Q: An arginine on a target helix, next to a small hydrophobic patch, sits among several side chains of this 90-residue minibinder. The target is a winged helix-turn-helix domain-containing protein from Actinomycetes.

Target sequence: MATTDSDDANVSRAGDGVQHEVFVLDATSGPLVFHRAAAQLTRGDREIHLTITEYRLLSALVENAGRVLSRTALLEHVWERGFFGDERIVDVHIRRLRKKLELDPSEPRTLVTVRGLGYRLDVR

Starting binder: MTREEKKEEIRKIKKKYFKGEYDTDEAIDKIEEALKDIKDKEEIKEIAREIMEEYKDDFNSALMIALMFGYITDDDSVEDAFMKKHKKYL

Predicted structure:
Amino acid sequence: MATTDSDDANVSRAGDGVQHEVFVLDATSGPLVFHRAAAQLTRGDREIHLTITEYRLLSALVENAGRVLSRTALLEHVWERGFFGDERIVDVHIRRLRKKLELDPSEPRTLVTVRGLGYRLDVR
Amino acid sequence: MTREEKKEEIRKIKKKYFKGEYDTDEAIDKIEEALKDIKDKEEIKEIAREIMEEYKDDFNSALMIALMFGYITDDDSVEDAFMKKHKKYL
């Protein structure tokens, strides 16, 4: 059986696979670190609780850091069974996530809106 | 404002939101303003449940209320209870 489609994390760092599961989101603020395998967000030594929805949303954004994800794309990552409701529920989850990620959620620097297109995670 | 006046204001905000007259940030800000003098987070959560019951046949409206109030209270228990009840959407 071919294994070529599953190995980017393994290939990127032999023995360093932990790096692709630990993401510094903002080095200047504690730091702010997402530990994906542990489902844990920390700022310095403090754990910041994520709901399962927030974890899934942040995981999708981190996996695509620097790229814009549409509301539809984000919904597909979070509600895999074809959620058909108002896609603007993503906006509420983004606002909740910003409260946890940003030093000033009203002026987001890490989780940014790309007007007309969606949202992007900008690692700092 | 009385509790019932606050609820009526929130209903008006939600209607404007679903009509597209408010974006999500505006709707949340206006709901927060309507609730600003309530200090007890549990009272705010109960208002959310009362409004959600009015929308029990409208999954999207009830979910949106739960999410906005979860943001306002920094507490996901209302949303969690709603989603547990509707687990086919997880």

How do they meet?

A: All structures and outcomes here come from computation, with no assay behind them. That arginine, target R95, forms salt bridges with binder D25 and D29, lies against I28 and hydrogen-bonds to Y71. Binder L63, M64 and L67 cover the patch, target I89 and V92. Binder Y17 meets target R88, and binder E79 pairs with target R96.

Q: What happens with the binder mutations M64I, Y71F and E79Y?

A: The predicted effect is strongly negative. I64 trades target R88 for V92, and F71 lacks the hydroxyl that bonded to target R95. Y79 reaches target T53 and H93 but gives up the R96 salt bridge. Any of these could contribute, and the start remains the incumbent, the best design so far.

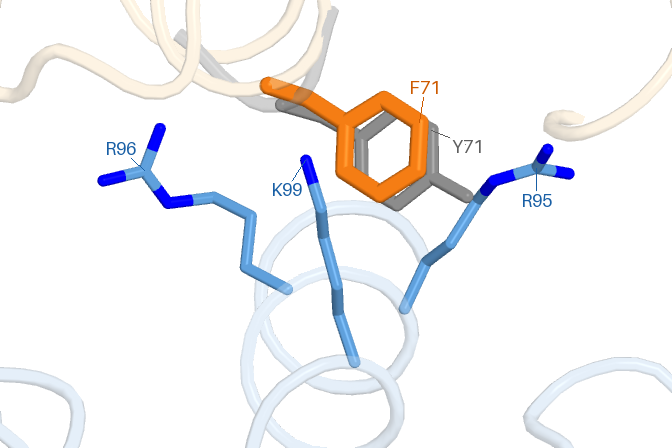
Y71F beside target R95, R96 and K99, with the old side chain gray, the new one orange and target residues blue. Throughout, dashed lines are the polar contacts of just the one model drawn; the discussion ignores those that don't recur across predictions.

Q: And A34V with L67A?

A: This mutant comes out ahead in the prediction and becomes the incumbent. V34, in helix 2, has no lasting target contact. A67, in helix 4, still touches target I89 and V92, while binder E79 switches from target R96 to a hydrogen bond with H93. A smaller side chain may let the helix settle better, though neither mutation is tested alone.

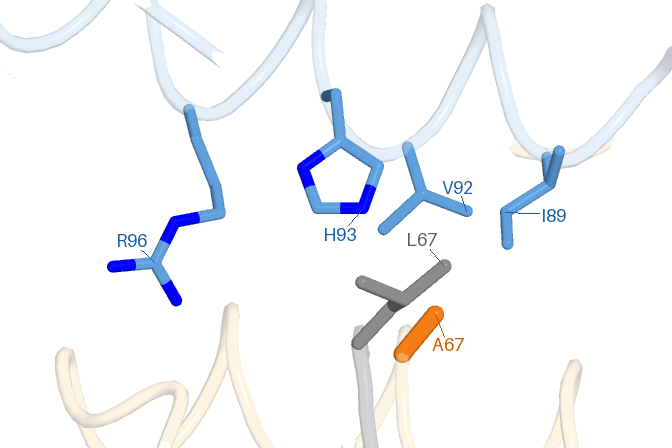
L67A with target I89, V92, H93 and R96.

Q: How about E79H and L90F?

A: The pair is predicted to be deleterious. At the binder's C-terminus, F90 rests on target F83, but H79 only grazes target I89 and H93. Losing the H93 hydrogen bond may outweigh the added aromatic contact.

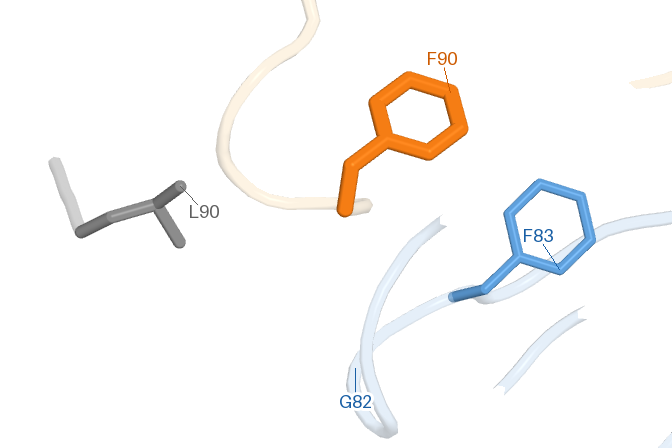
L90F near target G82 and F83, with the old binder overlaid on the new pose.

Q: What do I28A and Y71L do?

A: They are predicted to be neutral, so the incumbent stays. A28 lets go of target V92, and L71 loses the R95 hydrogen bond and the K99 contact. New links from binder D74 to target K100 and binder D76 to target T51 may compensate, although D74 also nears the like-charged target E54.

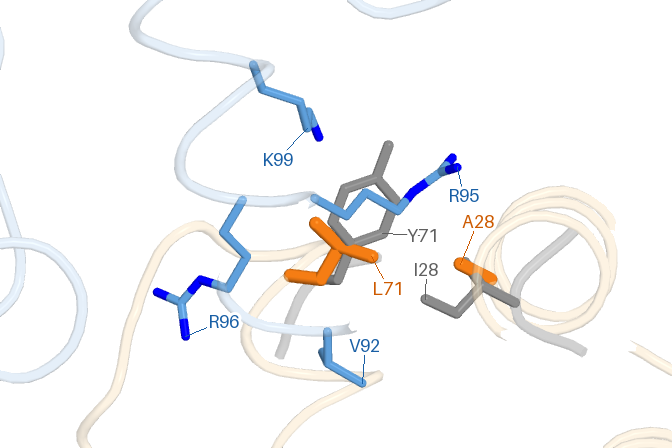
Y71L and I28A with target V92, R95, R96 and K99.

Q: Y17Q, I28Y and K88Q?

A: That mutant comes out far behind in the prediction. Q17 loses the tyrosine's packing and backbone hydrogen bond with target R88. Y28 still meets target V92 and R95, but binder T24 separates from target D91, perhaps because the larger ring displaces helix 2. Binder position 88 has no steady partner either way.

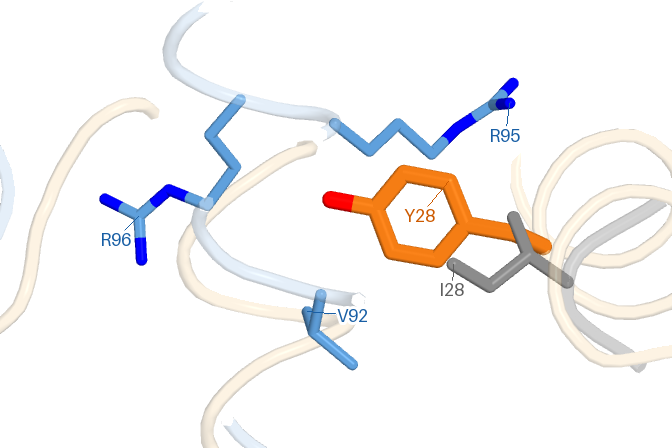
I28Y with target V92, R95 and R96.

Q: What about M64Y, A67L and K87Y?

A: Together they are predicted to be strongly deleterious. Y64 abandons target D86, R88 and I89 for V92. The restored L67 spreads onto target H93 and R96, and binder E79 swings back from H93 to R96. Y87 gains a hydrogen bond to target R56, but the extra bulk on helix 4 plausibly spoils the central fit.

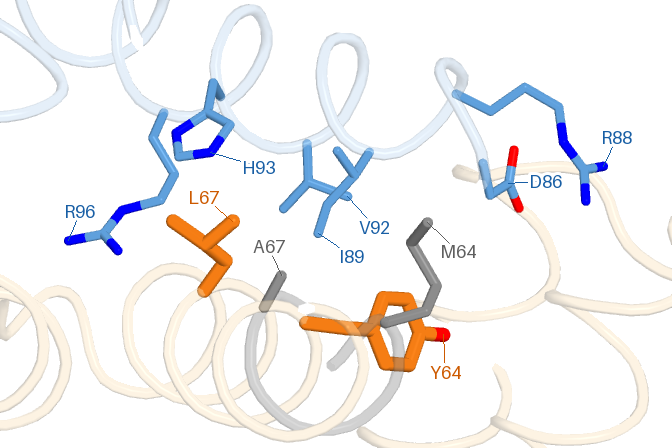
A67L and M64Y with target D86, R88, I89, V92, H93 and R96.

Q: And D29F with M64L?

A: The predicted effect is negative. F29 cannot keep the salt bridge to target R95, and binder I28 slips off that arginine too. L64 retains only target I89, suggesting that a branched side chain lacks methionine's flexible reach toward D86 and R88.

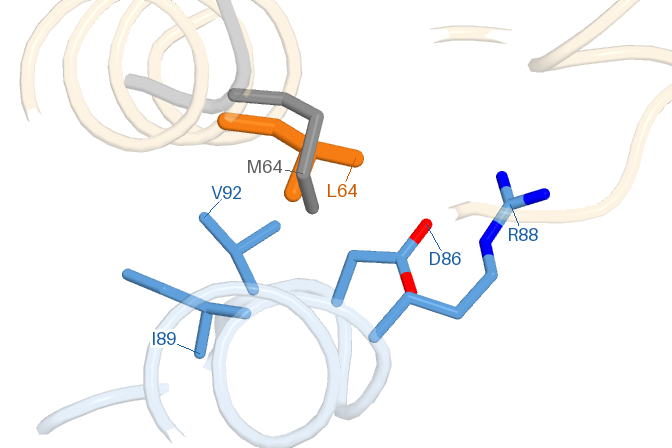
M64L with target D86, R88, I89 and V92.

Q: How do N60Q and D75Q fare?

A: They come out behind in the prediction. Binder N60 hydrogen-bonds to the backbone of target D86, whereas the longer glutamine bonds to that of F84. Binder position 75 only brushes target R96 before and after, so the shifted bond seems the likelier cause.

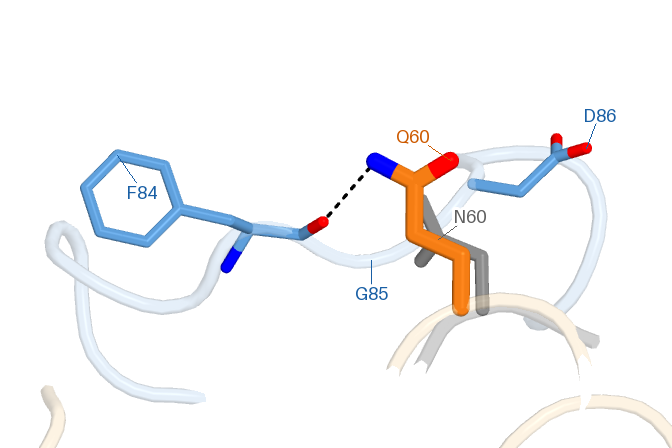
N60Q with target F84, G85 and D86.

Q: What follows from N60A, Y71H and E79I?

A: This combination is predicted to be deleterious. H71 keeps the tyrosine's contacts, but A60 and I79 cannot make the side-chain hydrogen bonds to target D86 and H93. Those losses may outweigh new salt bridges from binder E32 and D76 to target R95 and R96.

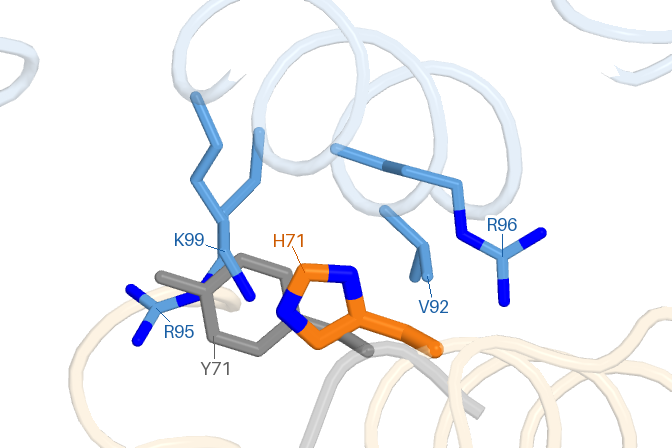
Y71H with target V92, R95, R96 and K99.

Q: Y17P and E79L?

A: Their predicted effect is negative. P17 loses target R88, and proline may also distort helix 1. L79 merely skims target I89 and H93, where glutamate offered H93 a polar partner.

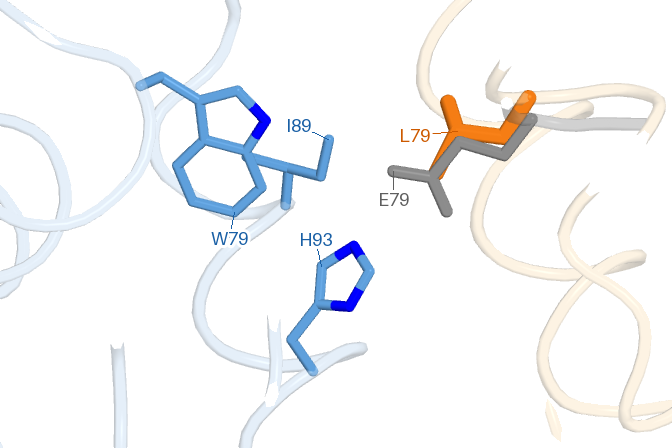
E79L with target W79, I89 and H93.

Q: What about Y71G with L90E?

A: The mutant comes out level in the prediction and is not kept. G71 gives up target R95 and K99, and E90 loses a faint touch on target R81. Salt bridges from binder E32 to target R95 and binder D74 to target K100 may make up for the missing ring.

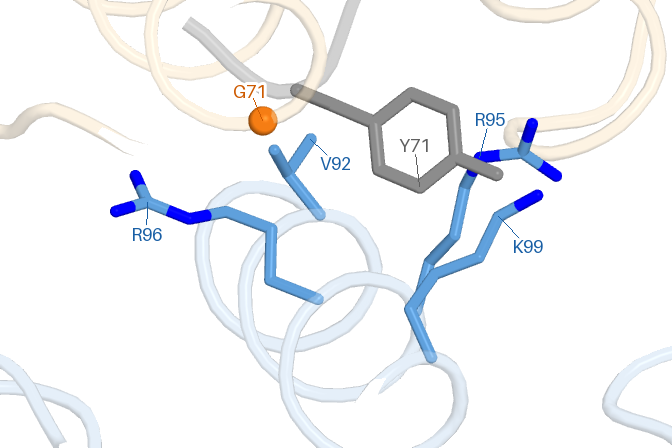
Y71G with target V92, R95, R96 and K99.

Q: And F18D, D25S and K87R?

A: These are predicted to be neutral, leaving the incumbent in place. S25 loses the salt bridge to target R95 but keeps the backbone hydrogen bond, so that charge appears dispensable here. Binder D18 stays at the fringe of target R88, and binder R87 finds no steady partner.

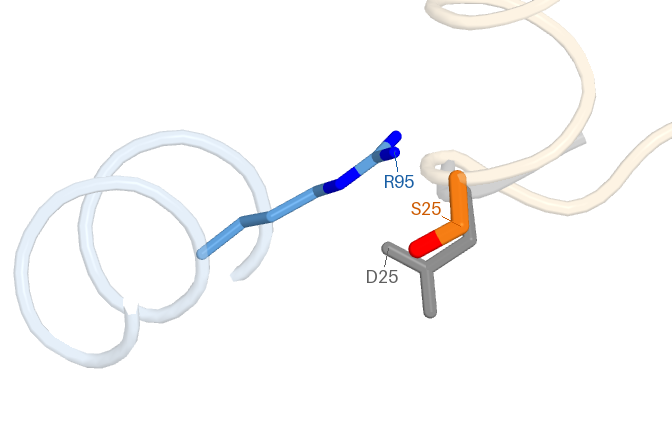
D25S with target R95.

Q: How do V34A, D57G and G70A compare?

A: They come out behind in the prediction. Binder positions 34 and 57 remain off the interface, and 70 still just grazes target R96. The contacts do not explain the result.

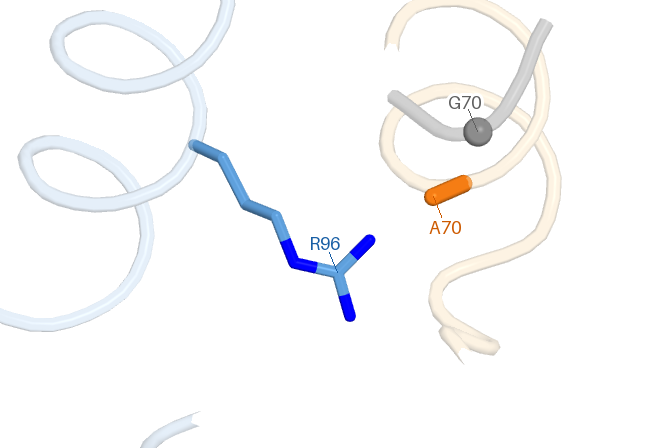
G70A with target R96.

Q: What do D25Q and N60K bring?

A: The predicted effect is negative. Q25 adds hydrogen bonds to target R95 and the D91 backbone. K60, however, lies along target F84 and G85 without the D86 bond, again hinting that asparagine suits this loop better.

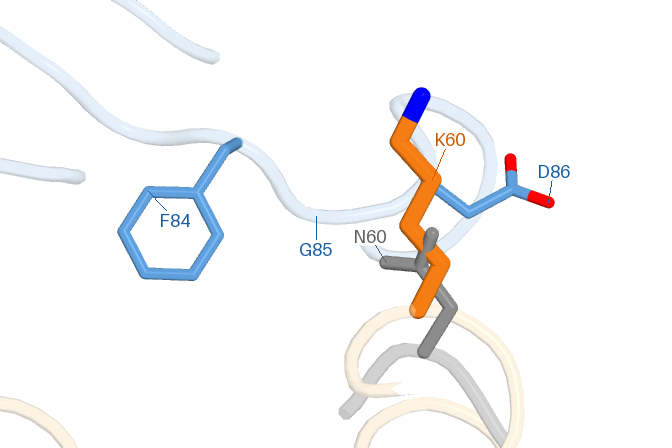
N60K with target F84, G85 and D86.

Q: A48L, D57N and L90Q?

A: This mutant is predicted to be beneficial and becomes the incumbent. Q90 lies against target F83, where leucine only brushed R81. L48 in helix 3 and N57 in a loop make no steady target contact, but could act through the binder's fold. F90 also reached F83 in a mutant that fell behind, so that contact guarantees nothing.

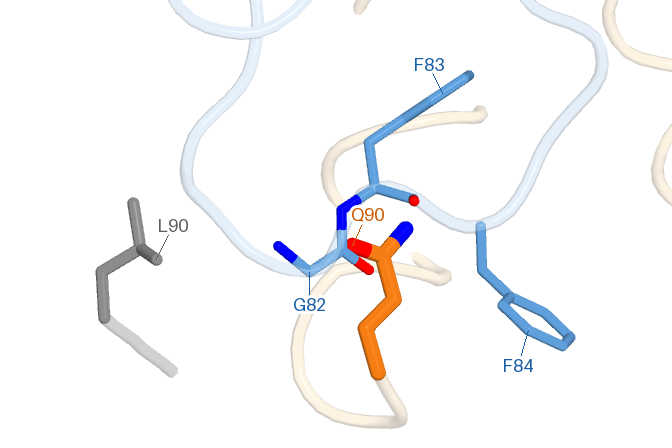
L90Q near target G82, F83 and F84, with the old binder overlaid on the new pose.

Q: And D76N with E79V?

A: The pair is predicted to be strongly deleterious. N76 gains a hydrogen bond to target R96, but V79 loses target H93 altogether. That loss, or valine's poor fit in a helix, may be responsible, though removing the charge at 76 could matter too.

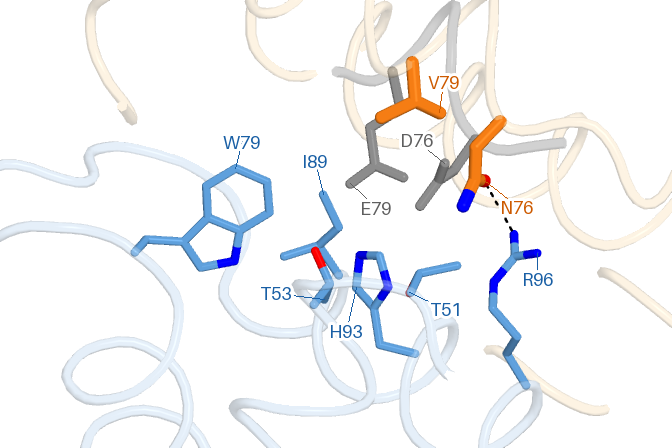
D76N and E79V with target T51, T53, W79, I89, H93 and R96.

Q: Which design is best overall?

A: The one carrying A34V, A48L, D57N, L67A and L90Q. It comes out far ahead of the start in the prediction, with a confidently modelled interface.

Final binder: MTREEKKEEIRKIKKKYFKGEYDTDEAIDKIEEVLKDIKDKEEIKEILREIMEEYKNDFNSALMIAAMFGYITDDDSVEDAFMKKHKKYQ

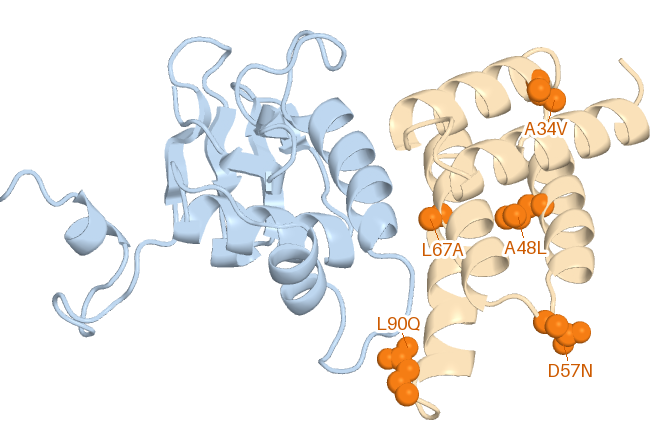
The final complex, with the target pale blue, the binder pale orange and side chains that differ from the start as orange spheres.

Q: What does this target want from a binder?

A: The mutations come in groups, so preferences at single positions are inferences. Over target I89 and V92, the predictions favor a snug hydrophobic face, with flexible methionine at binder 64 and small alanine at 67. Around it, they favor binder Y17 against target R88, N60 beside the target's G85 loop, and E79 hydrogen-bonding to target H93.

In the best design, binder T24 also bonds to target D91, acidic D25 and D29 pair with target R95, acidic D74 pairs with target R96, and L63, M83 and Q90 gather on target F83. Binder positions 25 and 71 can tolerate smaller side chains despite their prominent contacts.

The predictions disfavor mutants that put branched or aromatic residues at 64, add bulk at 28 or 67, or replace Y17, N60 or E79, even when new contacts appear elsewhere.